User: The target is molbindin, a bacterial molybdate/tungstate-binding protein.

Target sequence: MNISARNLLSGKVTTVRKGAINSEVELSLDGGETIAAVITNASLEEMGIKEGMEAFALVKAPLVIIAKGNTGLKFSARNVLQGTVKKIAQGSVNAEISIQLQGSGIITSIITKGSVAAMALQEGDQVSAIFKASSVILAVKA

Starting nanobody, numbered sequentially: QVQLQESGGGLVQAGGSLRLSCAASGSDVSGDVMGWYRQAPGKQREFVAISFRGGTQYAGSVKGRFTISRDNAKNTVYLQMNSLEPEDTAVYYCNVRMDYGNYWGQGTQVTVSA

Advisor: All structures and binding effects here are computed, not measured.

User: The binder's I50, in CDR2, grazes the target's T14 and S28. Would I50A tighten or loosen the grip?

Advisor: Loosen it greatly, the predictions say. No reliable pose emerges. Alanine may leave a gap where isoleucine supports the interface.

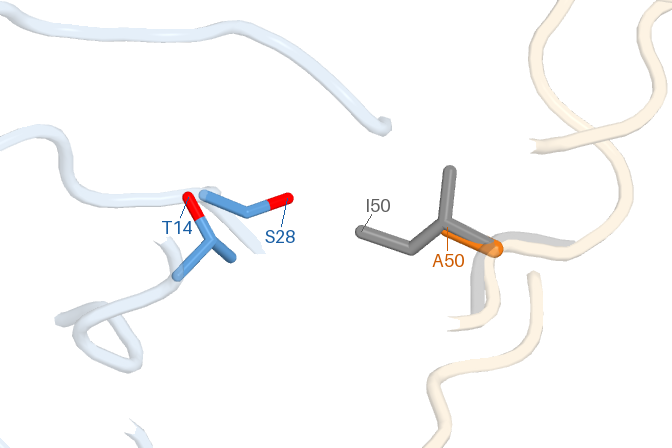
I50A overlaid on the parent pose near T14 and S28, with the old side chain gray, the new one orange and target residues blue. Throughout, dashed lines are the polar contacts of just the one model drawn; the discussion ignores those that don't recur across predictions.

User: F52, also in CDR2, rests against the target's K12 and T14. With F52E, does the binder hold on more firmly?

Advisor: No, far less firmly in the model, with no convincing placement. Glutamate could in principle pair with K12, but probably cannot replace the ring's broad nonpolar surface.

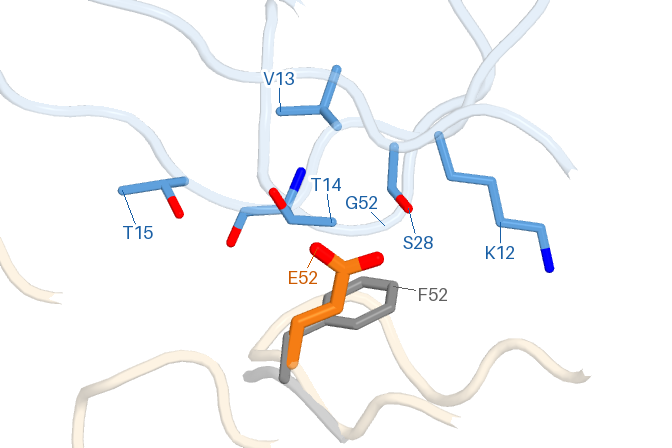
F52E overlaid on the parent pose near the target's K12 and T14.

User: Is binding lost with I50V, which trims the binder's light contact with the target's T14 and S28?

Advisor: Yes, predicted binding declines sharply, and the pose is uncertain. Valine is just one carbon shorter, so side-chain reach seems to matter here.

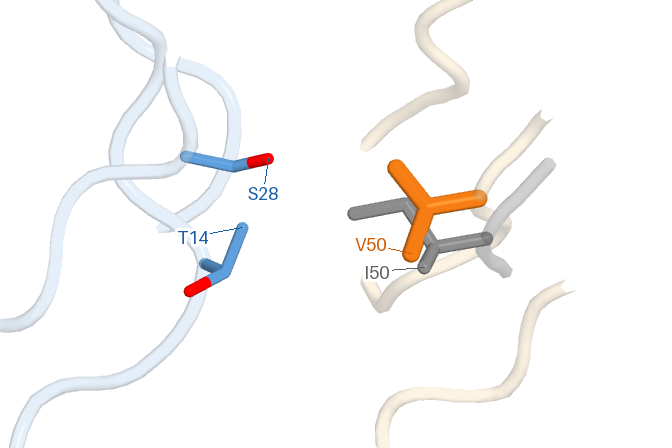
I50V beside the target's T14 and S28.

User: Briefly: F52R, replacing the ring on the target's K12 and T14, and binding?

Advisor: Impairs it severely, by prediction. The binder finds no dependable position. With both charges faring badly, the site likely needs the ring's packing, and arginine may also repel K12.

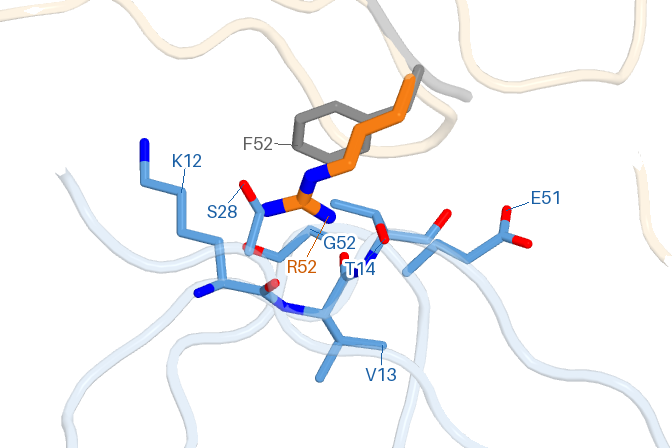
F52R overlaid on the parent pose near the target's K12 and T14.

User: In CDR3, R97 lies against the target's T34 and hydrogen-bonds to it. Would R97S strengthen or weaken the hold?

Advisor: Weaken it greatly, according to the model, which settles on no pose. Serine can hydrogen-bond but is probably too short to reach.

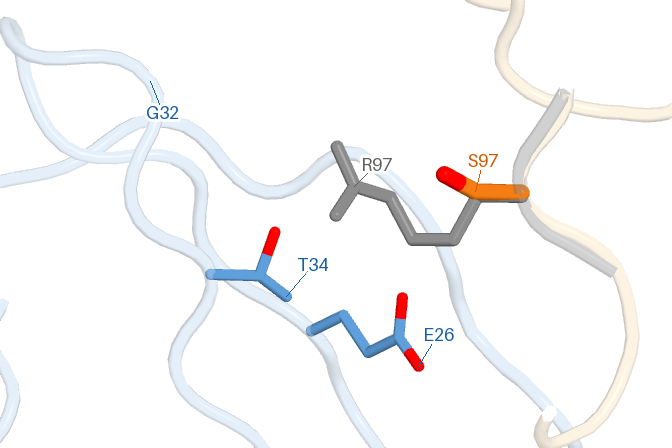
R97S overlaid on the parent pose near the target's E26 and T34.

User: Y58, in CDR2, just brushes the target's D30. Does Y58Q give a firmer hold?

Advisor: Yes, firmer in the predictions, and this mutant becomes the parent sequence. Q58 makes no lasting target contact, and the binder's Q57 stops packing against the target's S28. The contacts don't explain the gain.

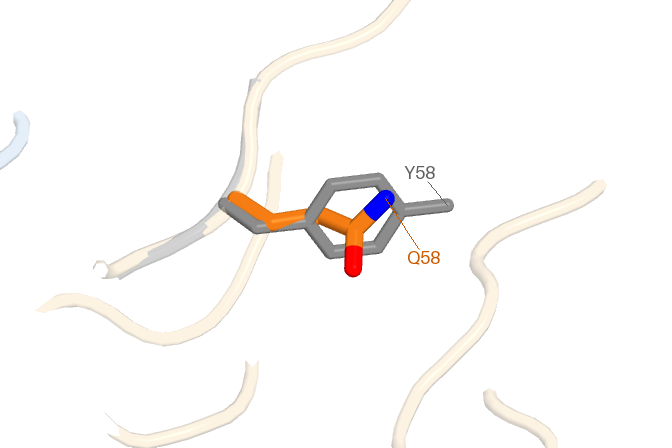
Y58Q, with no target residue close enough to draw.

User: The binder's R97 now forms a salt bridge with the target's E26 while lying against T34. Is binding lost with R97G?

Advisor: Yes, computed binding falls steeply, leaving no trustworthy pose. Glycine has no side chain, so presumably both the charge pairing and the packing go.

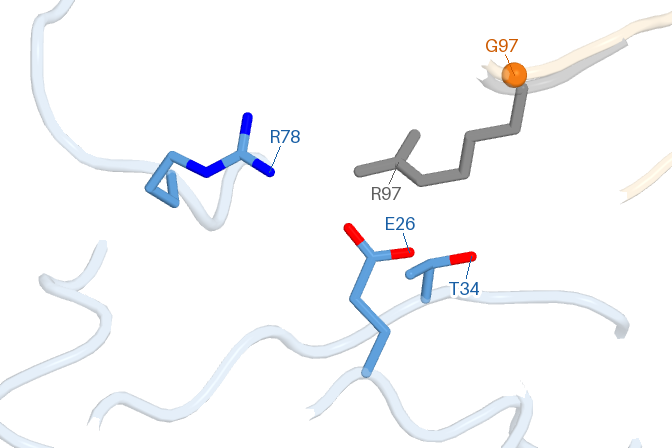
R97G overlaid on the parent pose near the target's E26 and T34.

User: Y100, in CDR3, has no stable contact with the target. What does Y100R do for binding?

Advisor: Little or nothing, by prediction, so it is not kept. Arginine makes no stable contact either, which may be why the swap hardly registers.

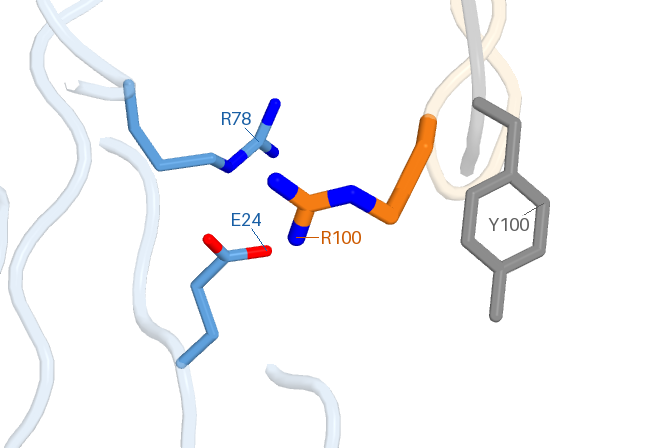
Y100R near the target's E24 and R78.

User: Its neighbor G101 also lacks a lasting target contact. Would G101E tighten or loosen the grip?

Advisor: Tighten it, the model says, and this becomes the parent sequence. E101 itself stays unengaged, but the binder's Y100 now packs against the target's R17, E24 and R78, while the binder's D99 loses its salt bridge to R17. Replacing a flexible glycine may favor a loop shape that brings position 100 onto the target.

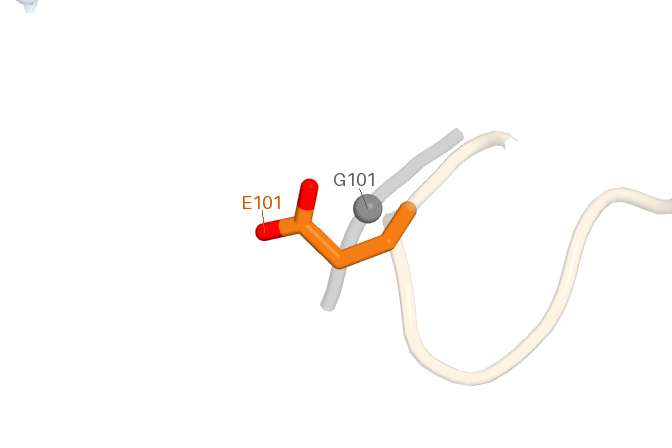
G101E, with no target residue close enough to draw.

User: With Y100 now against the target's R17, E24 and R78, does Y100D make the binder hold more firmly?

Advisor: No, less firmly, as modelled. Aspartate only skims R17 and R78. Its charge might suit them, but it is short and may be repelled by the target's nearby E24 and E26.

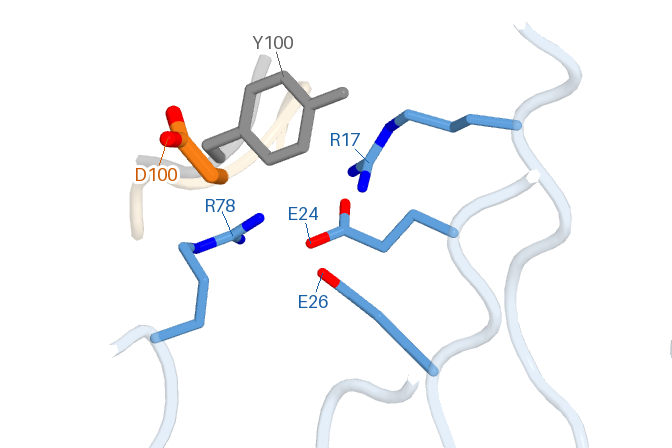
Y100D among the target's R17, E24, E26 and R78.

User: G54, in CDR2, lightly touches the target's E51 and G52. Is binding lost with G54I?

Advisor: Yes, predicted binding drops heavily, with no credible pose. Isoleucine may crowd the target, or the loop may need a bend that glycine allows.

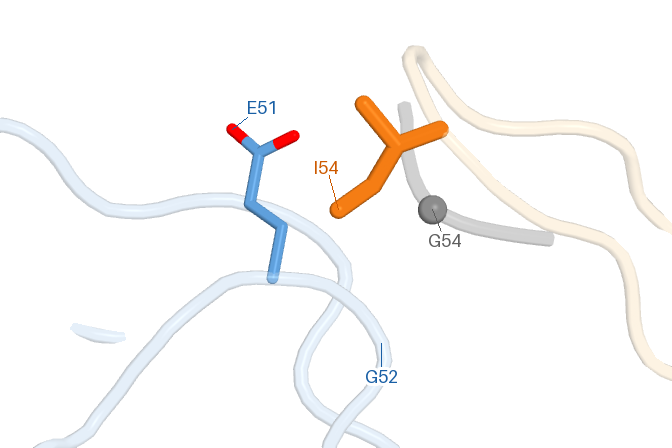
G54I beside the target's E51 and G52.

User: Briefly: Y100T, replacing the binder's ring on the target's R17, E24 and R78, and binding?

Advisor: No real effect is predicted, and the parent sequence stands. Threonine packs only against R78. The ring thus seems dispensable, and aspartate's problem may be more charge than size.

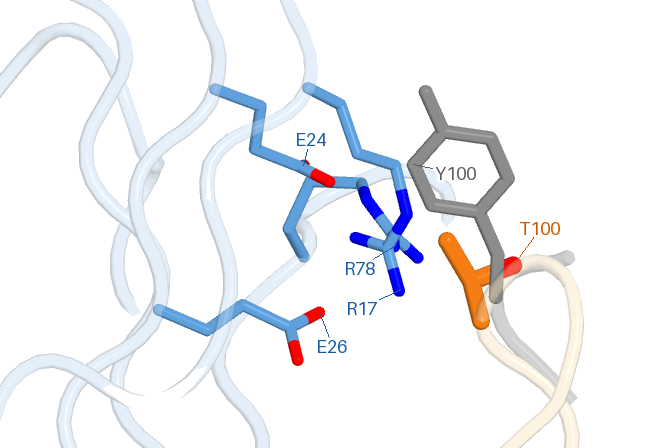
Y100T among the target's R17, E24, E26 and R78.

User: Back at the binder's I50, which grazes the target's T14 and S28, would I50M tighten or loosen the grip?

Advisor: Likely neither, the predictions say, so isoleucine stays. Methionine packs against S28. Together with alanine and valine, this suggests the position needs at least isoleucine's bulk.

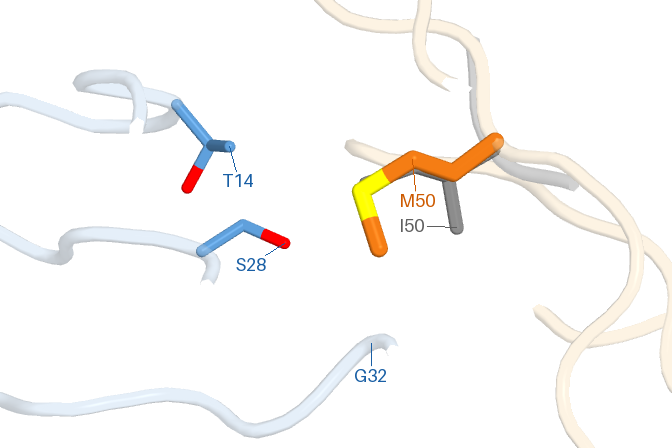
I50M near the target's T14, S28 and G32.

User: Does F52L, in place of the binder's ring on the target's K12 and T14, give a firmer hold?

Advisor: No, a far weaker one is predicted, without a well-defined pose. Leucine is nonpolar yet fares like the charged replacements, so the ring's size and flatness probably matter.

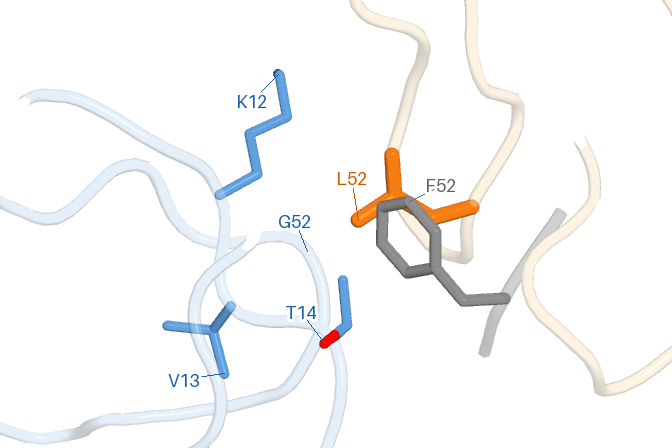
F52L beside the target's K12 and T14.

User: T56, in CDR2, makes glancing contact with the target's K12. Is binding lost with T56S?

Advisor: No, it is preserved in the model, and the parent sequence is unchanged. S56 hydrogen-bonds to K12 through the backbone, so threonine's extra methyl probably adds little.

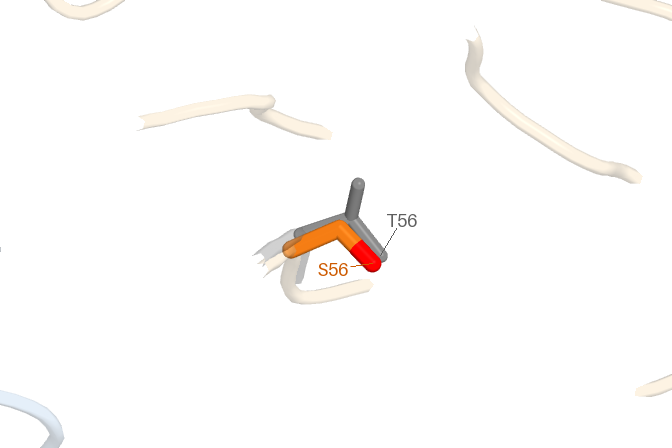
T56S, with no target residue close enough to draw.

User: The binder's R97 pairs with the target's E26 but sits near the like charges of R17 and R78. What does R97L do for binding?

Advisor: Impairs it badly, as computed, and no clear pose remains. Leucine would relieve any repulsion but cannot form the salt bridge. As with serine and glycine, losing arginine's long, charged side chain is the likely cost.

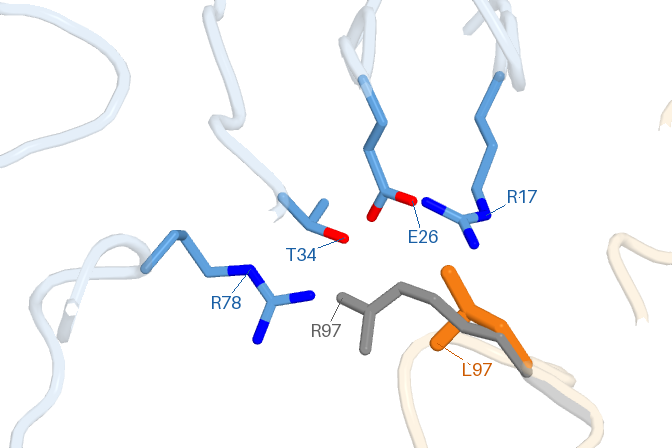
R97L overlaid on the parent pose near the target's R17, E26, T34 and R78.

User: In this parent sequence, the binder's Y100 lies against the target's R17, E24 and R78. Would Y100R now tighten or loosen the grip?

Advisor: Tighten it, by prediction, and the substitution is kept. R100 packs against the same residues and adds a salt bridge to E24, apparently outweighing the like charges of R17 and R78. It made no difference before G101E, which suggests the loop must first bring it within reach.

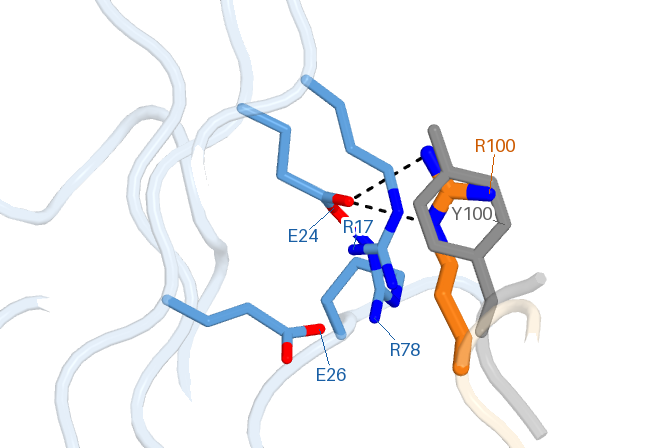
Y100R among the target's R17, E24, E26 and R78.

User: Which design is best overall?

Advisor: The one carrying Y58Q, G101E and Y100R. Its predicted binding is far better than the starting nanobody's, though the modelled interface is only moderately certain.

Final sequence: QVQLQESGGGLVQAGGSLRLSCAASGSDVSGDVMGWYRQAPGKQREFVAISFRGGTQQAGSVKGRFTISRDNAKNTVYLQMNSLEPEDTAVYYCNVRMDRENYWGQGTQVTVSA

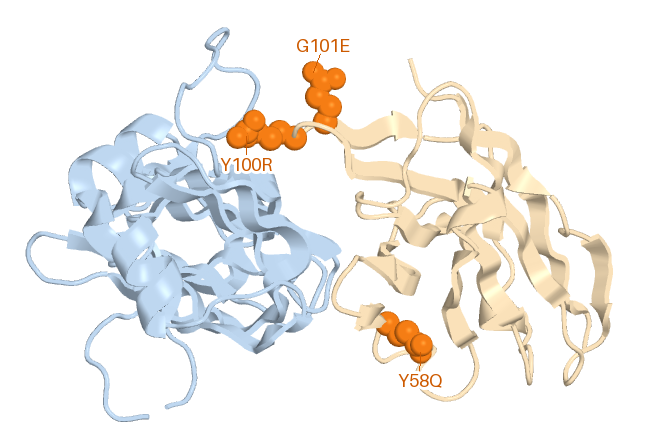
The final complex, with the target pale blue, the binder pale orange and side chains that differ from the start as orange spheres.

User: What does this target want from a binder?

Advisor: In CDR2, the predictions favor phenylalanine at 52 against the target's K12 and T14, isoleucine or methionine at 50 near S28, and glycine at 54. In CDR3, they favor arginines at 97 and 100, pairing with the target's E26 and E24, with glutamate at 101 apparently positioning the loop. Glutamine is preferred to tyrosine at 58, for unclear reasons.

Other modelled contacts are untested by substitution: the binder's R53 pairs with E51, its Q57 hydrogen-bonds to S28 and L29, its V33 rests on T14, its F47 covers D30 to G32, and its R45 makes a backbone hydrogen bond with Q102.

The predictions argue against shrinking the binder's I50, swapping F52 for a charged or aliphatic residue, replacing R97 with a shorter neutral one, adding bulk at 54, or putting aspartate at 100.